# Mutating a nanobody against ComGD

The target was competence protein ComGD from Lentilactobacillus farraginis.

Target sequence: MLFLMAYLFLEGITFDWHAQTVAQTQLNILKNQPNKLKRICDKQTYNQIRKARQIKLSFTTDNQGGSGIAYYPAKINHSKYYGITLKINSEIPTKFTLVRIRYFGKH

Starting nanobody, numbered sequentially rather than by an antibody scheme: EVQLVESGGGLVQAGGSLRLFCAASGFTLSNGAVAWLRQAPGKRREWVALIIHGGLADYADSVKDRFTISRDNAKNTVSLQMNSLKPEDTAIYFCARRIGRGHRLWGQGTQVTVSS

Predicted starting complex, target first:
Amino acid sequence: MLFLMAYLFLEGITFDWHAQTVAQTQLNILKNQPNKLKRICDKQTYNQIRKARQIKLSFTTDNQGGSGIAYYPAKINHSKYYGITLKINSEIPTKFTLVRIRYFGKH
Amino acid sequence: EVQLVESGGGLVQAGGSLRLFCAASGFTLSNGAVAWLRQAPGKRREWVALIIHGGLADYADSVKDRFTISRDNAKNTVSLQMNSLKPEDTAIYFCARRIGRGHRLWGQGTQVTVSS
């Protein structure tokens, strides 16, 4: 009981940081796996990630998603906005999978 | 007391259009991201659209090219223009805004019902 309550409190505080860390780690791996990267990116985003020597992902808001999904507008290499979608695989402990990066579209 | 209030919902036939409004009282909408989410019967809320500072917007795949989010800073409102509505769009629509670390303010929602 107390350990679970402490876990849930700390996870509430660190949720967005945890999501950013996982997204960054998974993106670093996917940068070198072009077939998998193509499946989660639009064409413009794929090309930008493949061309860049290094990738730095910076979330610009808290989680904007719902129901089993975390969503973040983010900058990549301090430039332009991208939409980052993470599936929430588990809540206890919280686990994420990066499933989509898309150029932040205009309507 | 700070509030968000959604309005503009109603009953329309498939293929029709509605415009939803999100009005803020007690605070300014223009200085942060505003999202629209929806909740269909028996489902959890899902993200629909987001507008950030500078007017950049993004949309869920299911509504892209049919919905347009926009901001009116003079009226302190955000709107969602919904075109080519489908029965799958039937839901209660909420606007949401971050007001602090990890905290989002929600309105009561406005019902949109699309008949076939």

Every structure and binding change described here was predicted by computer, not measured.

## Step 1: R104F

R104F, in the binder's CDR3, ranked worse than the starting design, which remained the incumbent. Neither sequence could be placed reliably on the target, so no contacts explained the cost of trading a positive charge for an aromatic ring.

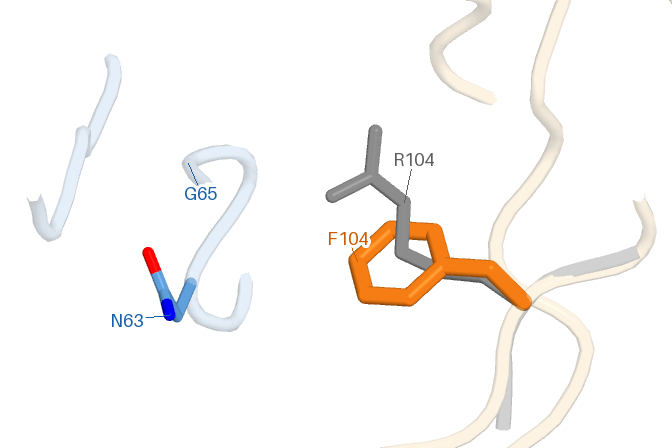
R104F near target Asn63 and Gly65, with the old binder overlaid on the new pose, the old side chain gray, the new one orange and target residues blue. The close-ups each come from a single predicted structure, whose polar contacts are dashed; only those that persist from model to model count as bonds in the text.

## Step 2: A57Y

The CDR2 mutation A57Y was expected to help and was carried forward. A defined pose emerged, with binder Tyr57 lying against target Gly105, Lys106 and His107 and forming a backbone-to-backbone hydrogen bond with Gly105. Alanine has the same backbone groups, so the broad ring probably contributed by settling this segment against the target's tail.

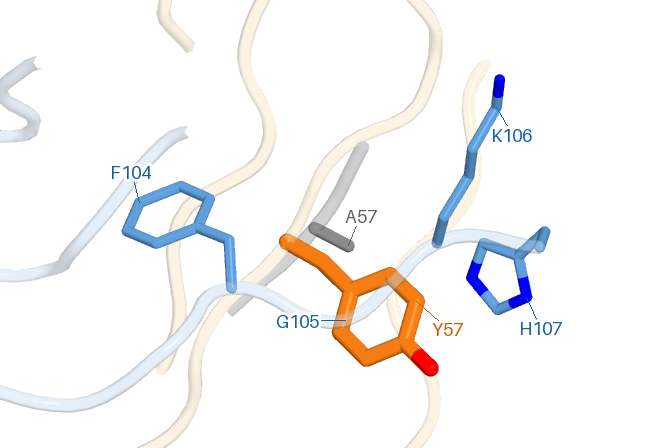
A57Y beside target Phe104, Gly105, Lys106 and His107.

## Step 3: G55R

With G55R in CDR2, the modelled interface deteriorated, and the incumbent stood. Binder Gly55 had only grazed target Gly105, Lys106 and His107, yet arginine left the pose uncertain. The loop may have needed glycine's small size or backbone freedom.

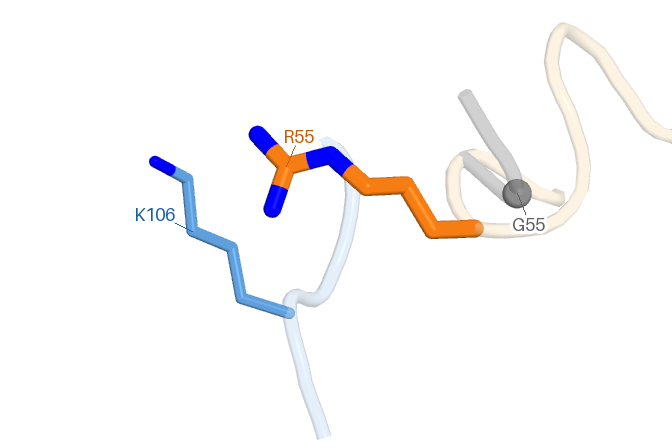
G55R near target Lys106.

## Step 4: I52L and G100F

Together, I52L in CDR2 and G100F in CDR3 ranked better and gave a new incumbent. Binder Leu52 nestled against target Pro73, Tyr81 and Phe104, the same hydrophobic patch that isoleucine had covered. Binder Phe100 brushed target Asp62, whereas glycine had made no lasting contact. These small differences did not show which mutation mattered.

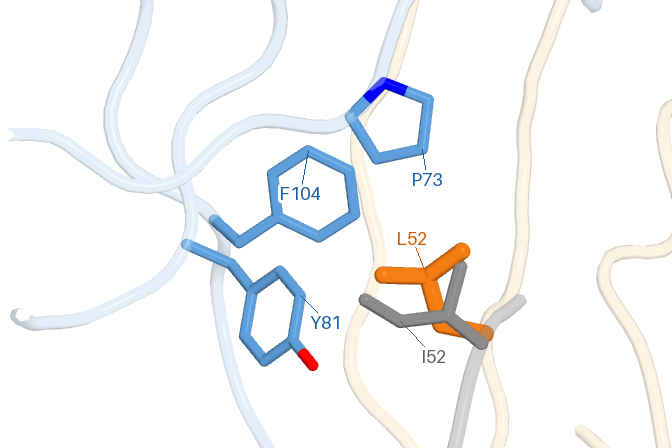
I52L against target Pro73, Tyr81 and Phe104.

## Step 5: G54N

G54N, in CDR2, was expected to hurt and was dropped. Binder residue 54 exchanged a glancing contact with target Lys106 for one with Tyr81. The binder's Arg45 gained a backbone hydrogen bond to target Ser67, but its Leu50 lost target Phe104. In this setting, the lost hydrophobic contact may have outweighed the gain.

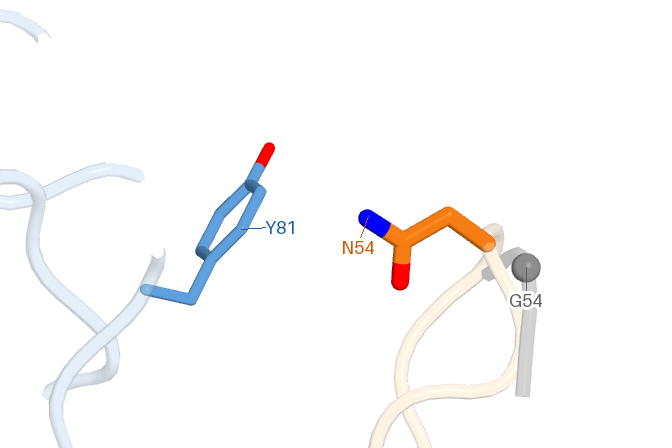
G54N near target Tyr81.

## Step 6: L56F

The ranking hardly moved with L56F in CDR2, so leucine stayed. Both side chains rested on target Tyr81, Phe104 and Lys106, suggesting that either hydrophobic shape could cover this surface.

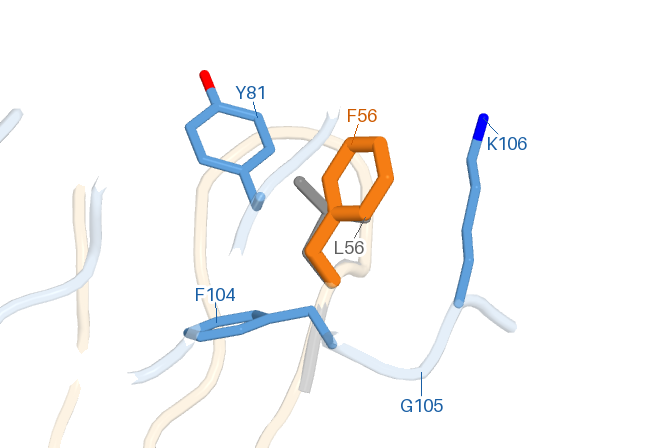
L56F among target Tyr81, Phe104, Gly105 and Lys106.

## Step 7: G55S and L56S

The CDR2 pair G55S and L56S was expected to make a weaker binder and was discarded. Binder residue 55 lost its backbone hydrogen bond with target His107, while Ser56 kept target Phe104 but lost Tyr81 and Lys106. New links formed from binder Tyr57 to the backbone of target Lys106 and from binder Arg101 to target Asp16, apparently without compensating. Either the altered backbone or the reduced hydrophobic cover could have been responsible.

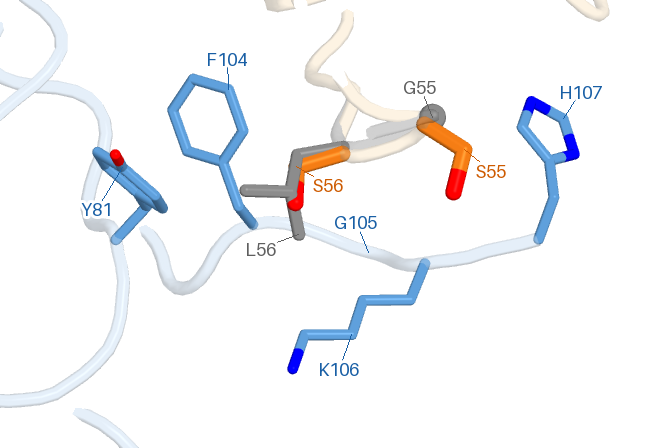
G55S and L56S near target Tyr81, Phe104, Gly105, Lys106 and His107.

## Step 8: R101Q

R101Q in CDR3 ranked about level with the incumbent and was not kept. Binder Arg101 had leaned on target Gly12, whereas glutamine found no regular partner. Neither that contact nor the charge seemed important.

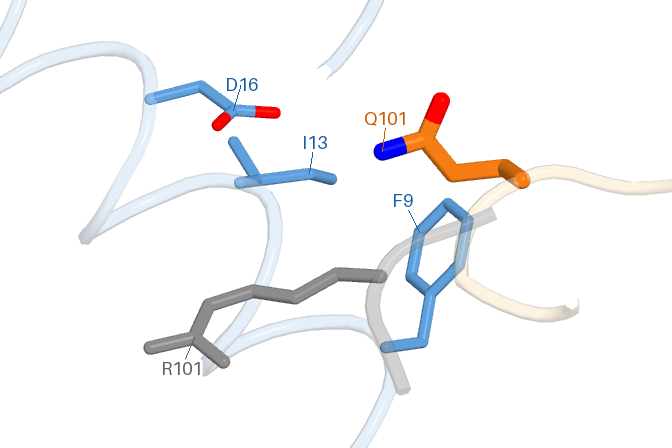
R101Q near target Phe9, Ile13 and Asp16, with the old binder overlaid on the new pose.

## Step 9: H103F

Little change was predicted for H103F in CDR3, and the incumbent held. Neither ring touched the target consistently. A salt bridge appeared between binder Arg101 and target Asp16, with no evident benefit.

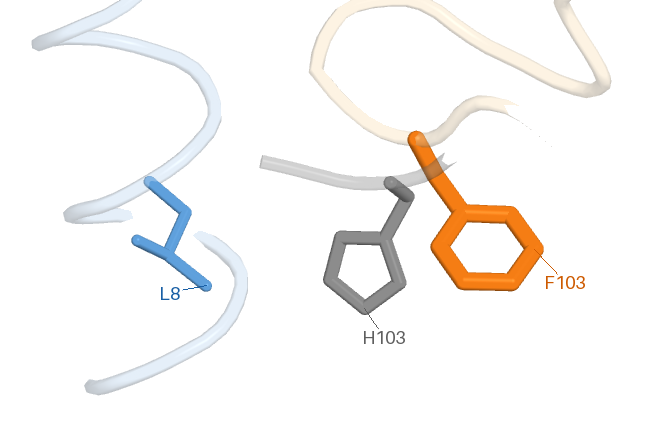
H103F near target Leu8.

## Step 10: L50A, G55L and R104Y

Combining L50A and G55L in CDR2 with R104Y in CDR3 ranked far worse, and all were rejected. In the incumbent, binder Leu50 had covered target Gln64, Tyr71, Pro73 and Phe104, and binder Gly55 had hydrogen-bonded to the backbone of target His107. Binder Arg104 had lain along target Gln64 and bonded to the Gly65 backbone. With all these anchors altered, no reliable pose remained, and the loss could not be traced to any one mutation.

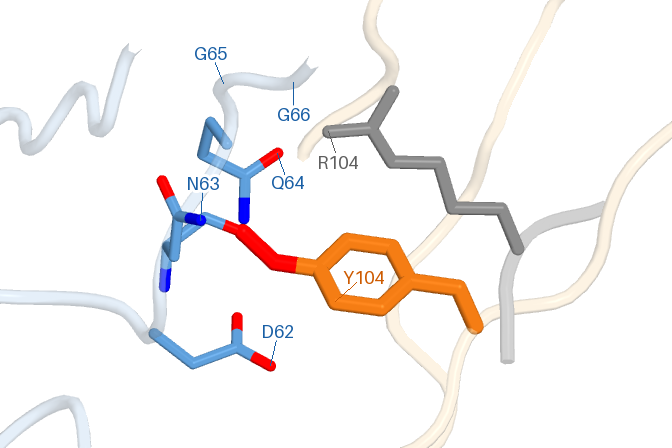
R104Y beside target Asp62, Asn63, Gln64, Gly65 and Gly66.

## Step 11: R98E

The modelled interface improved with R98E in CDR3, and the variant became the incumbent. Binder Arg98 had contacted target Asp62 and hydrogen-bonded to the Asn63 backbone. Glutamate lost that bond and put a negative charge beside Asp62, which would normally be unfavorable. Binder Gly102, however, gained a backbone hydrogen bond to the same aspartate. An adjustment of the loop may have helped, but the local charges did not explain the result.

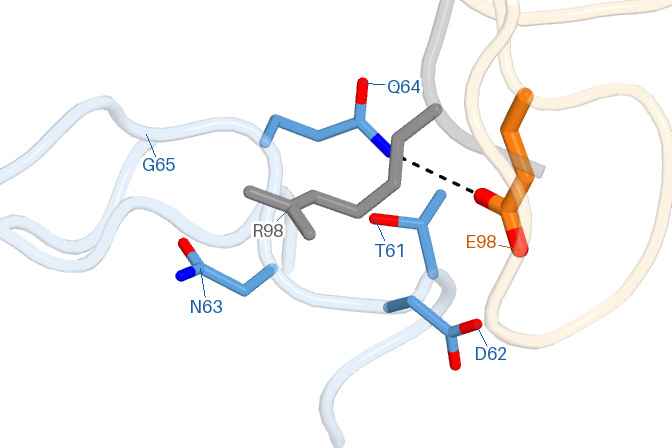
R98E beside target Thr61, Asp62, Asn63, Gln64 and Gly65.

## Step 12: L50H and L52D

L50H with L52D, both in CDR2, was expected to be a far weaker binder, leaving the incumbent in place. The binder's leucines had jointly covered target Gln64, Tyr71, Pro73, Tyr81 and Phe104, and their replacement left no dependable pose. Burying polar or charged groups on this largely nonpolar surface would probably cost hydration with little in return.

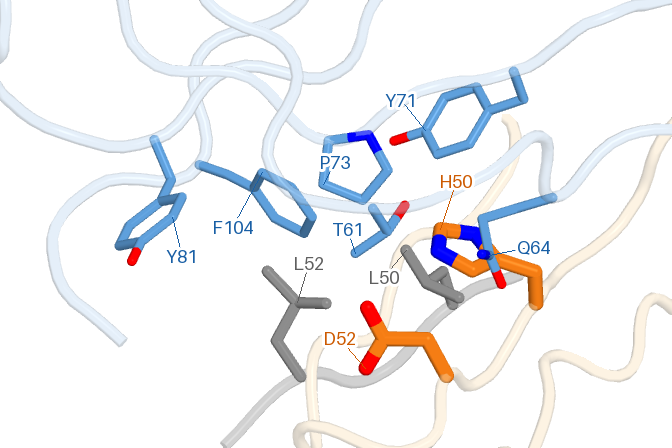
L50H and L52D near target Thr61, Gln64, Tyr71, Pro73, Tyr81 and Phe104.

## Step 13: L50M, G54I and G55A

The CDR2 mutations L50M, G54I and G55A together ranked worse and were set aside. Binder Met50 preserved leucine's contacts and Ile54 reached target Tyr81, but Ala55 lost glycine's light touch on the target's tail. Binder His53, Leu56 and Tyr57 also came away from target Tyr81, Lys106 and Gly105, respectively. Replacing both glycines may have distorted the loop, although no mutation was isolated.

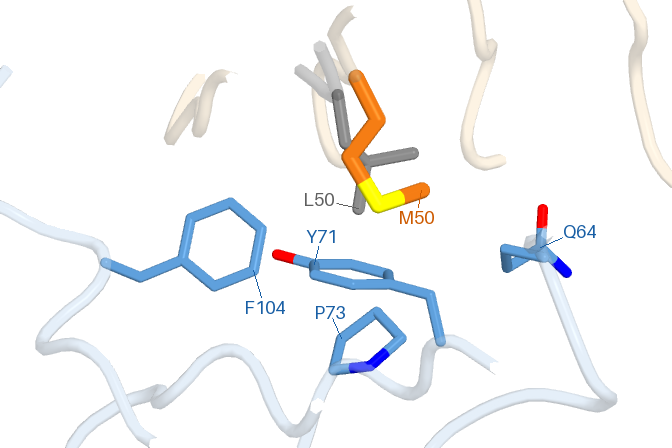
L50M against target Gln64, Tyr71, Pro73 and Phe104.

## Step 14: H53Y

H53Y, in CDR2, was expected to hurt, so histidine was retained. Binder His53 had both rested against target Tyr81 and hydrogen-bonded to it. Tyrosine made no persistent contact, and binder Leu50 lost target Phe104. The larger ring presumably could not reproduce histidine's geometry.

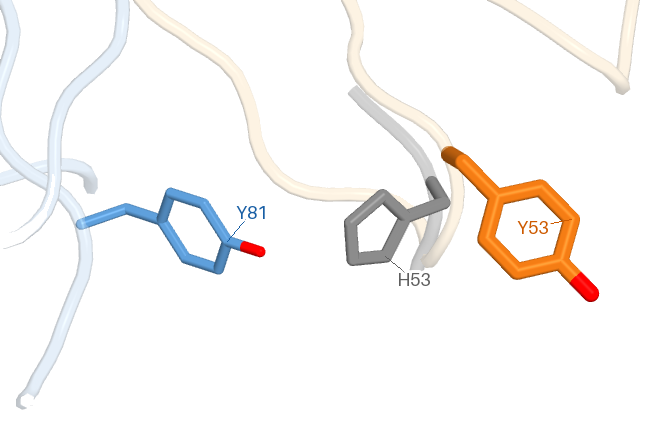
H53Y near target Tyr81.

## Step 15: A35S

A35S in CDR1 left the ranking essentially unchanged and was not adopted. Binder Ser35 turned a faint contact with target Gln64 into a hydrogen bond, and binder Arg44 gained a salt bridge with target Glu91. Such polar contacts may offer little because they replace bonds to water.

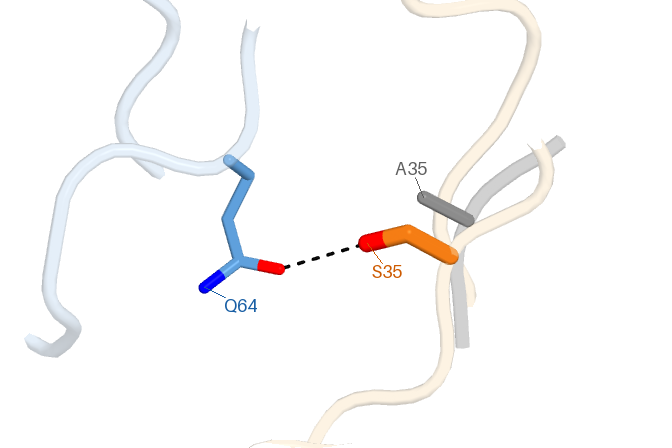
A35S beside target Gln64.

## Step 16: L50P, G54N and R101P

With L50P and G54N in CDR2 and R101P in CDR3, the design ranked far better and became the incumbent. The pose shifted. Binder Pro50 kept target Gln64, Tyr71 and Phe104 but released Pro73, and binder Asn54 hydrogen-bonded to target Tyr81. Binder Pro101 met target Phe9, whereas arginine had formed a salt bridge with target Asp62.

Elsewhere, binder Ala33 reached target Thr61, and binder Asp58 settled against target Gly105, bonding to its backbone. Binder Tyr57 lost its own bond to that glycine, while binder His53 and Leu56 left target Tyr81 and Lys106, respectively. The prolines may have restrained the loops in a favorable shape, but no single mutation could be credited. G54N alone had ranked worse in step 5, so its value may depend on context.

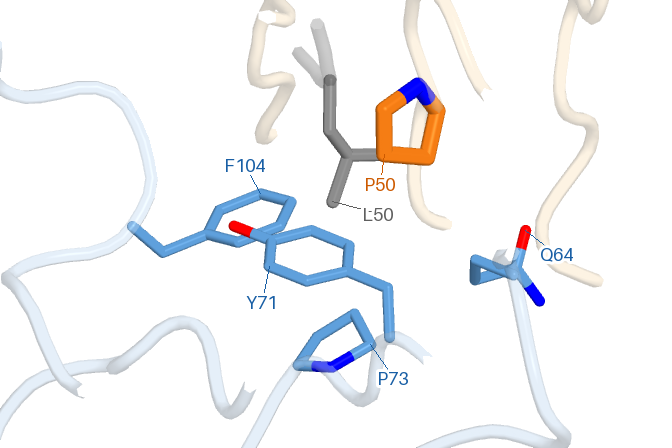
L50P against target Gln64, Tyr71, Pro73 and Phe104.

## Step 17: P50L, L52I and F100G

Restoring starting residues through P50L, L52I and F100G ranked far worse, and the incumbent was kept. Binder Leu50 regained target Pro73 but lost Phe104, while Ile52 matched leucine's contacts. Binder Phe100 had by now lain against Met5, Leu8 and Phe9 in a target helix, whereas glycine merely skimmed target Asp62.

The binder also lost the contacts of Ala33, Asn54 and Asp58 with target Thr61, Tyr81 and Gly105, respectively. Binder Asp61 gained a salt bridge with target Arg102, but binder Lys64 approached that same positive charge. Uncovering the helix plausibly contributed to the decline, though the effects could not be separated.

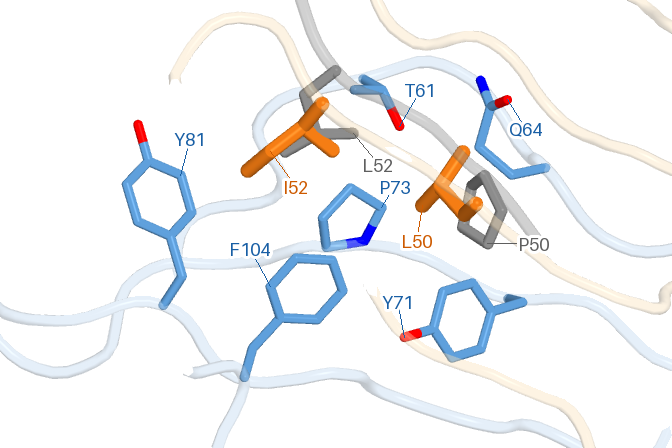
P50L and L52I near target Thr61, Gln64, Tyr71, Pro73, Tyr81 and Phe104.

## The final design

The best design came from step 16 and carried L50P, I52L, G54N, A57Y, R98E, G100F and R101P. It ranked far better than the start, and its interface was predicted with confidence.

Final sequence: EVQLVESGGGLVQAGGSLRLFCAASGFTLSNGAVAWLRQAPGKRREWVAPILHNGLYDYADSVKDRFTISRDNAKNTVSLQMNSLKPEDTAIYFCAREIFPGHRLWGQGTQVTVSS

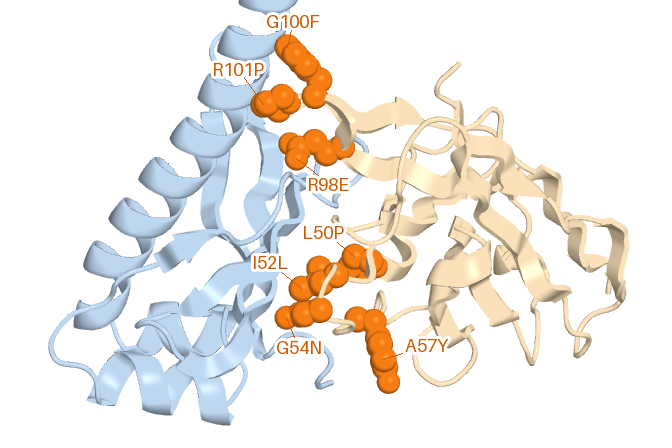
The final complex, with the target pale blue, the binder pale orange and side chains that differ from the start shown as orange spheres.

## What the predictions favored

The predictions favored nonpolar cover for target Tyr71, Pro73, Tyr81 and Phe104, supplied by binder Trp47, Pro50, Leu52 and Leu56. A further hydrophobic patch, target Met5, Leu8 and Phe9, took binder Phe100, with Pro101 alongside.

Polar partners surrounded these patches. Binder Asp58 bonded to target Tyr71 and Gly105 and formed a salt bridge with target Arg102, while binder Asp61 paired with target Arg100. Binder Asn54 bonded to target Tyr81, and binder His103 to target Glu11 and the Leu8 backbone. Binder Arg45 and Arg104 held the backbone of the target loop from Asn63 to Ser67. Glutamate was preferred to arginine at binder position 98 despite nearby acids, and tyrosine to alanine at 57, although Tyr57 was not among the final contacts.

The predictions argued against polar replacements at binder positions 50 and 52 together, tyrosine at 53, aromatic residues at 104 and giving up Gly55. Extra hydrogen bonds or salt bridges did not by themselves ensure a better ranking, and the favored designs kept the hydrophobic surface around target Phe104 covered.